Biochemist: The target is galactoside O-acetyltransferase.

Target sequence: MRRIERFPSPGEKNSMQYFSRIVGLPRLSFNFLILSFCRYLPWLGLKNWLYRRLLNVQIGKNVSVGLMAMFDVFFPQLISIGENSIIGYNATVLTHEFLVREYRKGRVEIGRGVVIGNSTVILPGVSIGDGAVVGACSLVNKDIPAGVLAAGVPARVIRVLKDED

Starting minibinder: STRDRLLAYAIDAYRDEYQDYDVSEAELRAKGEKALAVVAAKAAKKGLDEDEFFVYSTNELDDYIDAEFQ

Backbone model:
Amino acid sequence: MRRIERFPSPGEKNSMQYFSRIVGLPRLSFNFLILSFCRYLPWLGLKNWLYRRLLNVQIGKNVSVGLMAMFDVFFPQLISIGENSIIGYNATVLTHEFLVREYRKGRVEIGRGVVIGNSTVILPGVSIGDGAVVGACSLVNKDIPAGVLAAGVPARVIRVLKDED
Amino acid sequence: STRDRLLAYAIDAYRDEYQDYDVSEAELRAKGEKALAVVAAKAAKKGLDEDEFFVYSTNELDDYIDAEFQ
């Protein structure tokens, strides 16, 4: 399914109420400010430098992150994106989930030459293979094989892509 | 080969489901081979080319494995 770690809520409240025990407020506030700035920064090179240096996102050469894309505020360092990939407008890449009884944490690995369609959500703990294309408005809740088109809620494999596609 | 990709996909999916358990790689492979055998038998009835077989079988493996852990 997904490669996730589960952590029980430390008390009777939902897990989000204990968020400061997971990542301290100074680091969380810093992550939020950098991510918020990057959402509206059209300068692809500078944006990738900020993600890489200040948030420890593993970003390959020539990655294009679209406007209003959002990376996880808690664990942006668990995101890796291979070279030449495109993250579409308003896409969301998550590495944590808060639930009532637990929170979850998982690495996201996006391969080389991947296209993530506009407004797609990627859940924690998935890998997207090299050369895959994920359609717009999709939910990625499991691994996507290399070289395929996948789309939907939840995303399913639609077809194999050829080099001339 | 396409079957090798599907087997690796199935083994990886079982490894993810058993990530909190002490399960050997040999047992994970056996589970993956069983799942792929079931799915491949279903696919054989449909007259699929290699790409269609990969698409169908990937989606069927997801459904098969998900059902096992419901």

Structural biologist: Every structure and binding outcome here is computed rather than measured.

Biochemist: What does changing the binder's Thr58 to Val do?

Structural biologist: Thr58, in helix 3, only grazes the target's Pro145 and Val157. The mutant is expected to be a stronger binder and becomes the baseline for further replacements. Valine settles against Pro145, which probably favors a nonpolar neighbor over a hydroxyl.

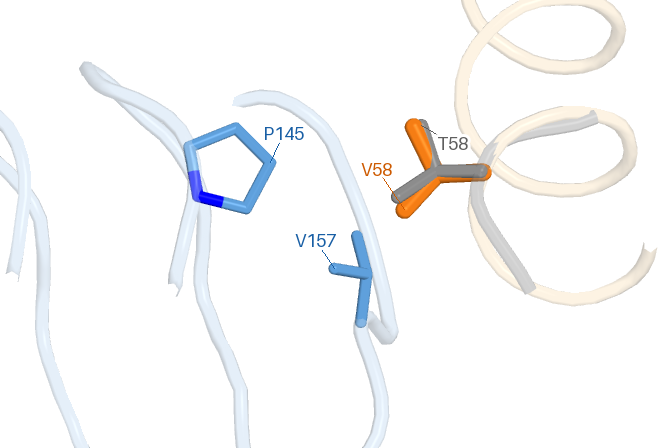
Thr58 to Val, with the old side chain gray, the new one orange, and target Pro145 and Val157 blue. These views use one predicted model apiece and draw its polar contacts as dashes; the description keeps to bonds found in a majority of the models.

Biochemist: And Asp62 to Phe, a turn along?

Structural biologist: Asp62 rests against target Lys142. Predicted binding is about the same, so the baseline stands. Phenylalanine touches target Met1 and Lys142, and nearby contacts shift, apparently without net benefit.

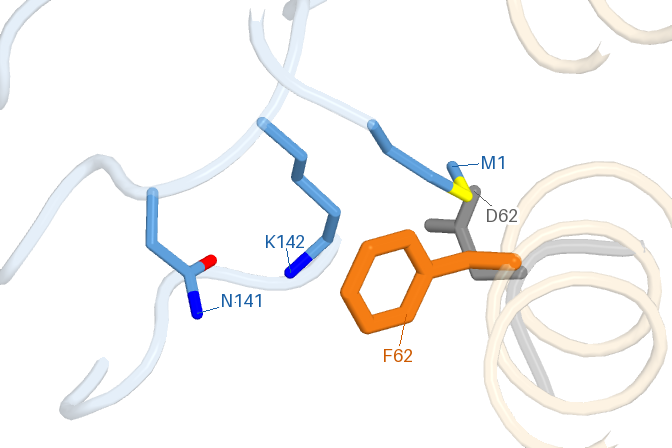
Asp62 to Phe beside target Met1, Asn141 and Lys142.

Biochemist: What about Asn59 to Tyr?

Structural biologist: Asn59, in helix 3, lies against target Arg156 and hydrogen-bonds to the backbone of Val157. A far weaker binder is expected, with no reliable placement on the target. Tyrosine may be too bulky to approach that strand as the small amide does.

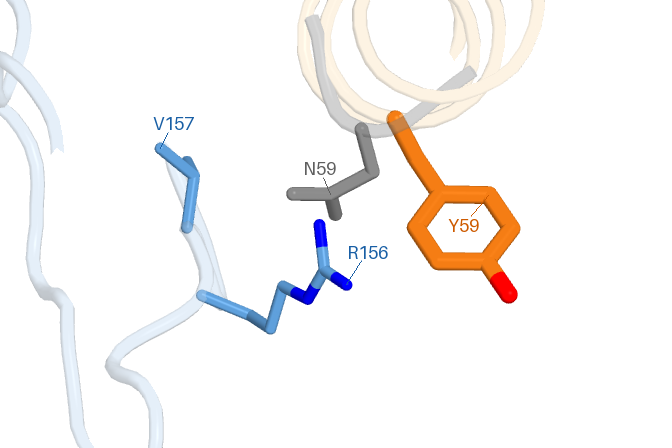
Asn59 to Tyr beside target Arg156 and Val157.

Biochemist: How does Glu27 to Lys fare with Lys46 to Leu?

Structural biologist: Both sit in helix 2, without lasting target contact. This mutant is expected to bind more strongly, and both replacements are kept. Neither new residue engages the target, so the contacts don't explain the gain.

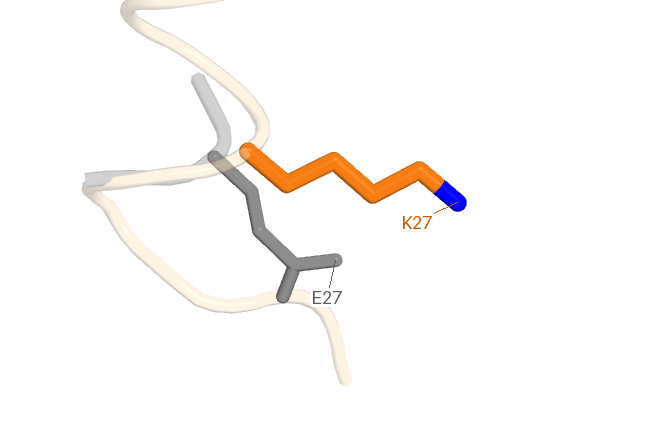
Glu27 to Lys, with no target residue near enough to draw.

Biochemist: What happens with Asp51 to Glu?

Structural biologist: Asp51, in helix 3, touches target Val160 and forms a salt bridge with Lys162. The prediction is a weaker binder, so aspartate stays. Both contacts survive, leaving the cause unclear; the longer side chain may cost more to hold still.

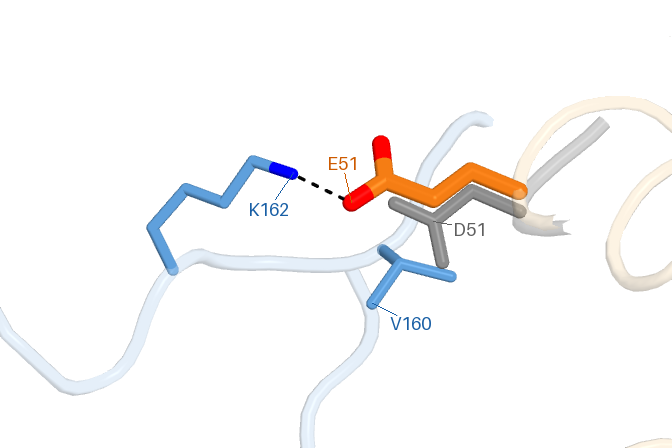
Asp51 to Glu beside target Val160 and Lys162.

Biochemist: And Tyr56 to Phe together with Asp62 to Asn?

Structural biologist: In the baseline's helix 3, Tyr56 has no steady target partner, while Asp62 meets target Met1 and Lys142. A stronger binder is expected, and the pair joins the baseline. Asn62 keeps those contacts and Phe56 gains none. Binder Tyr9 now touches target Asp143 and hydrogen-bonds to its backbone, while binder Val58 reaches target Val157. These additions may explain the gain, but neither replacement can be credited alone.

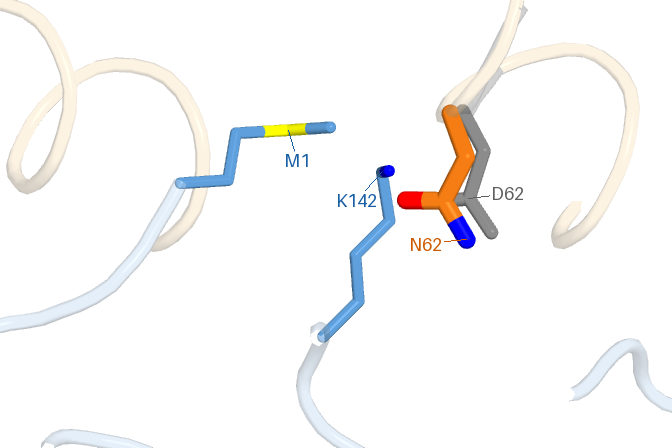
Asp62 to Asn beside target Met1 and Lys142.

Biochemist: In helix 1, what does Asp16 to Phe do?

Structural biologist: Asp16 lies along target Met1, Arg2 and Arg3, forming a salt bridge with Arg3 near the like-charged Asp143. Expected binding is far weaker. Phenylalanine touches only Arg3, and binder Gln19 loses its hydrogen bond to Arg2. The ring probably fits this polar stretch poorly.

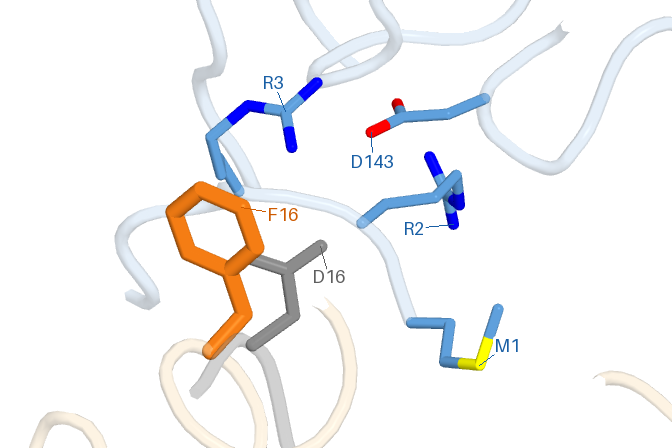
Asp16 to Phe beside target Met1, Arg2, Arg3 and Asp143.

Biochemist: What about Glu17 to Trp with Asp51 to Trp?

Structural biologist: Glu17, in helix 1, touches target Met1 and hydrogen-bonds to its backbone; Asp51 meets target Val160 and Lys162. This is expected to be a much weaker binder. The tryptophans keep those neighbors but lose the hydrogen bond and the Lys162 salt bridge. Either loss could matter.

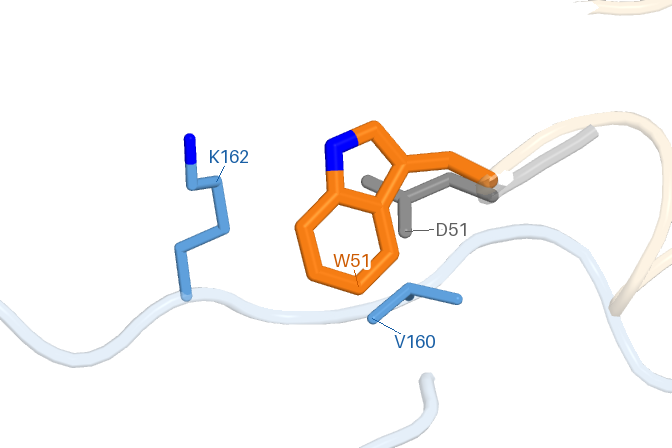
Asp51 to Trp beside target Val160 and Lys162.

Biochemist: And Val58 to Ile with Asn59 to Trp?

Structural biologist: Val58 contacts target Pro145 and Val157, and Asn59 contacts target Arg156 and Val157. Predicted binding falls sharply. Trp59 retains the backbone hydrogen bond, but neither new residue nestles against Val157, and binder Tyr9 loses target Asp143. The added bulk may prevent a close fit.

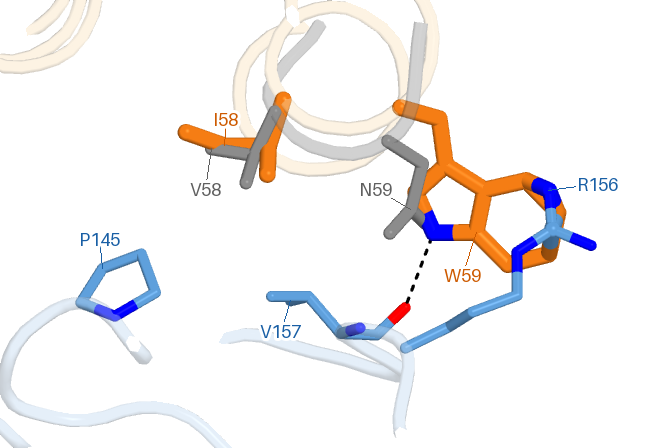
Val58 to Ile and Asn59 to Trp beside target Pro145, Arg156 and Val157.

Biochemist: How does Ser57 to Ala fare?

Structural biologist: Ser57, in helix 3, makes no sustained target contact. The mutant should bind about as well, by prediction, and the baseline stays. Alanine is similarly uninvolved, though binder Phe54 picks up target Val160.

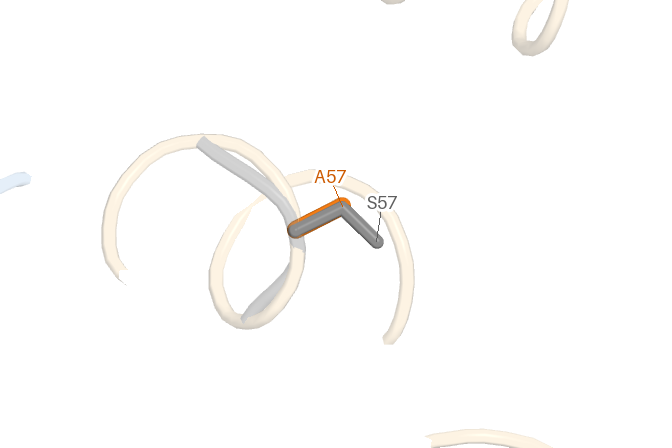
Ser57 to Ala, with no target residue near enough to draw.

Biochemist: What happens with Asn62 to Tyr?

Structural biologist: Asn62 sits against target Met1 and Lys142. A weaker binder is expected. Tyrosine keeps both neighbors, but binder Asp66 loses its salt bridge to Lys142, and binder Phe54 leaves target Val148. The ring may nudge helix 3, although phenylalanine here is tolerated in an earlier baseline.

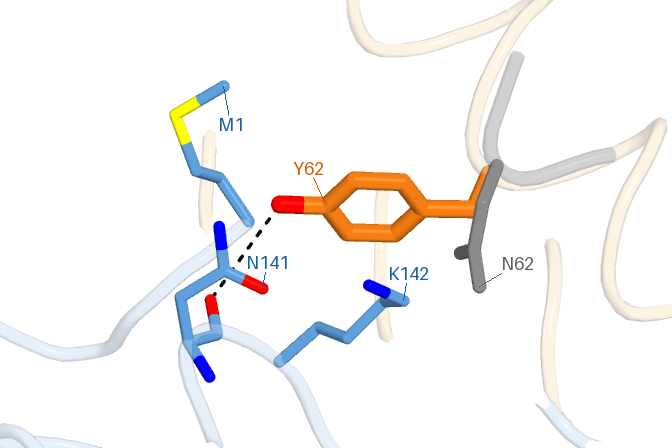
Asn62 to Tyr beside target Met1, Asn141 and Lys142.

Biochemist: And Glu17 to Arg with Asn59 to Tyr?

Structural biologist: The original residues hydrogen-bond to the target backbone at Met1 and Val157, respectively. The mutant is expected to bind far more weakly, and no dependable bound arrangement emerges. Tyr59 alone behaves similarly, so the arginine's effect is unknown.

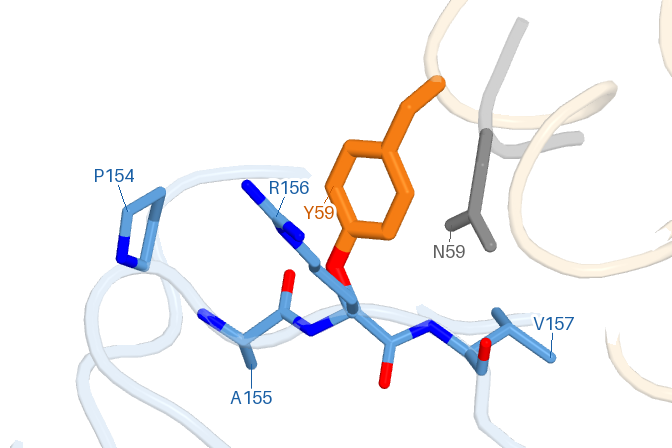
Asn59 to Tyr beside target Pro154, Ala155, Arg156 and Val157.

Biochemist: What about Gln19 to Val with Ile65 to Ala?

Structural biologist: Gln19, in a loop, hydrogen-bonds to the target backbone at Arg2 and Ile4; Ile65, in helix 3, has no regular target contact. The prediction is a much weaker binder. Val19 merely brushes Ile4, and binder Glu17 loses its bond to target Met1. The missing amide is a plausible cause, though Ala65 could also loosen the binder's fold.

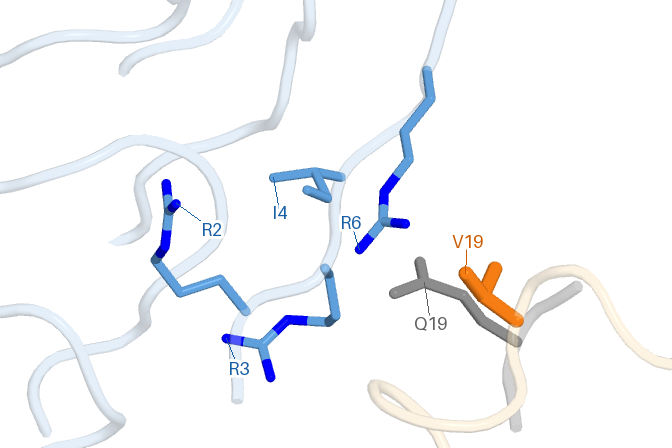
Gln19 to Val beside target Arg2, Arg3, Ile4 and Arg6.

Biochemist: How does Phe54 to Ile fare with Asn59 to Trp?

Structural biologist: Phe54, in helix 3, covers target Pro145 and Val148, while Asn59 meets target Arg156 and Val157. Far weaker binding is expected, and the binder cannot be placed with confidence. Lost aromatic packing, crowding at position 59, or both could be responsible.

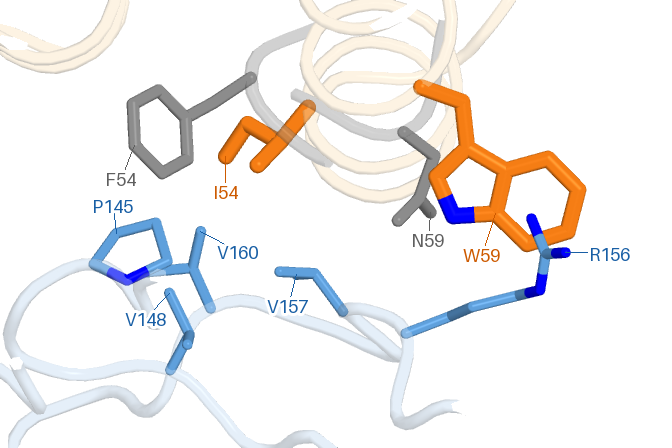
Phe54 to Ile and Asn59 to Trp beside target Pro145, Val148, Arg156, Val157 and Val160.

Biochemist: And Asp16 to Gln with Asp66 to Ser?

Structural biologist: Asp16 forms a salt bridge with target Arg3, and Asp66, in helix 3, with target Lys142. Expected binding hardly changes, so neither replacement is kept. Both bridges go, and Ser66 only skims target Met1. Gln16 keeps its packing and hydrogen-bonds to target Asp143 and the Arg2 backbone, perhaps compensating.

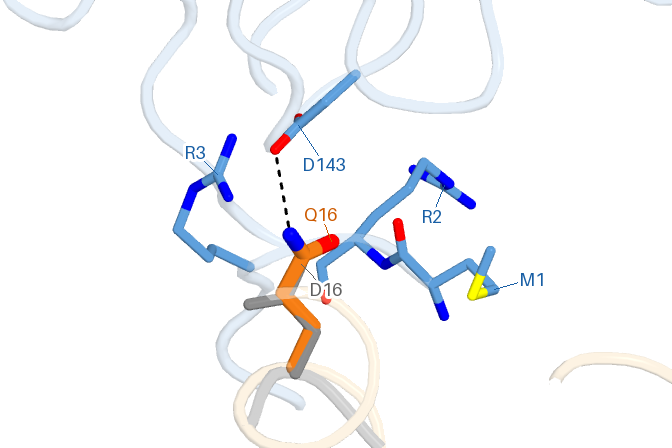
Asp16 to Gln beside target Met1, Arg2, Arg3 and Asp143.

Biochemist: What about Arg5 to Lys with Glu17 to Asp?

Structural biologist: These helix 1 residues hydrogen-bond to the target backbone at Ala146 and Met1, respectively. The mutant is expected to be a weaker binder. Asp17 preserves its contacts, whereas Lys5 has no steady partner. Lysine's shorter reach may be responsible, but the two effects aren't separated.

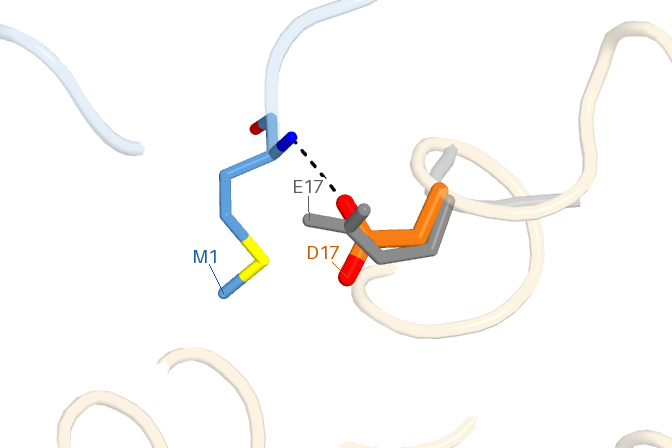
Glu17 to Asp beside target Met1.

Biochemist: And Asp16 to Ala with Gly32 to Ala?

Structural biologist: Asp16 contacts target Met1, Arg2 and Arg3; Gly32, in helix 2, has no lasting target contact. A comparable binder is expected, leaving the baseline in place. Ala32 remains uninvolved, and Ala16 keeps all three neighbors without the salt bridge, suggesting that fit matters more than charge there.

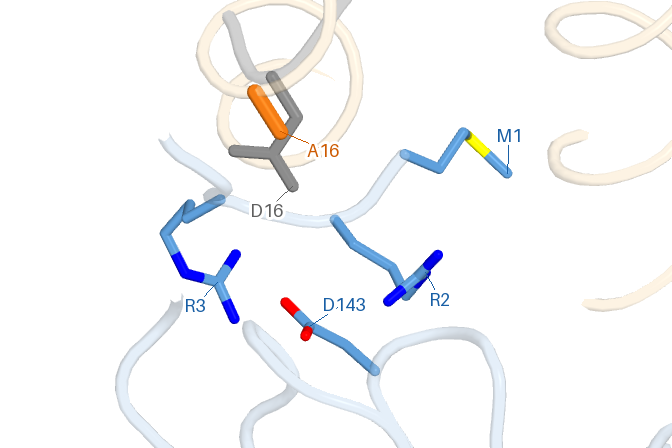
Asp16 to Ala beside target Met1, Arg2, Arg3 and Asp143.

Biochemist: Which design comes out best overall?

Structural biologist: The one carrying Glu27 to Lys, Lys46 to Leu, Tyr56 to Phe, Thr58 to Val and Asp62 to Asn. It is expected to be a far stronger binder than the start, with a confidently modelled interface.

Final sequence: STRDRLLAYAIDAYRDEYQDYDVSEAKLRAKGEKALAVVAAKAAKLGLDEDEFFVFSVNELNDYIDAEFQ

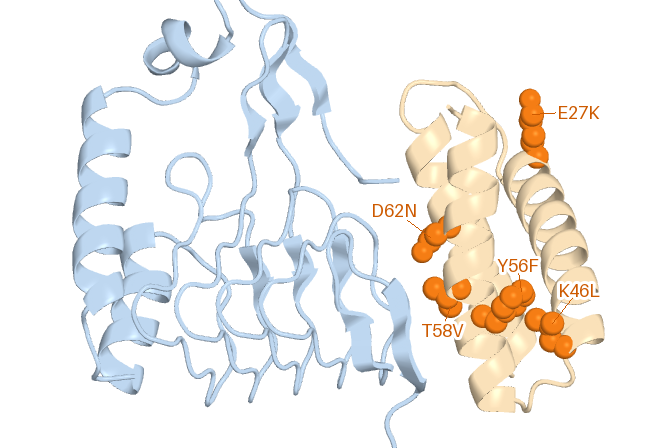
The final complex, with the target pale blue, the binder pale orange, and side chains that differ from the start as orange spheres.

Biochemist: So what does this target want from a binder?

Structural biologist: The predictions favor a nonpolar patch on helix 3, with Phe54, Val55 and Val58 against target Pro145, Val148 and the strand around Val157. Beside it, they favor compact amides at binder positions 59 and 62. Binder Asp51, Asp63 and Asp66 pair with target Lys162, Arg156 and Lys142, while binder Arg5, Tyr9, Glu17 and Gln19 supply hydrogen bonds to the target's backbone. Binder position 16 appears to accept Asp, Gln or Ala.

They disfavor large rings at binder positions 16 and 59, tyrosine at 62 and glutamate at 51. Mutants that give up the hydrogen bonds from positions 5, 17 or 19 are also predicted to bind more weakly, although each has other changes too.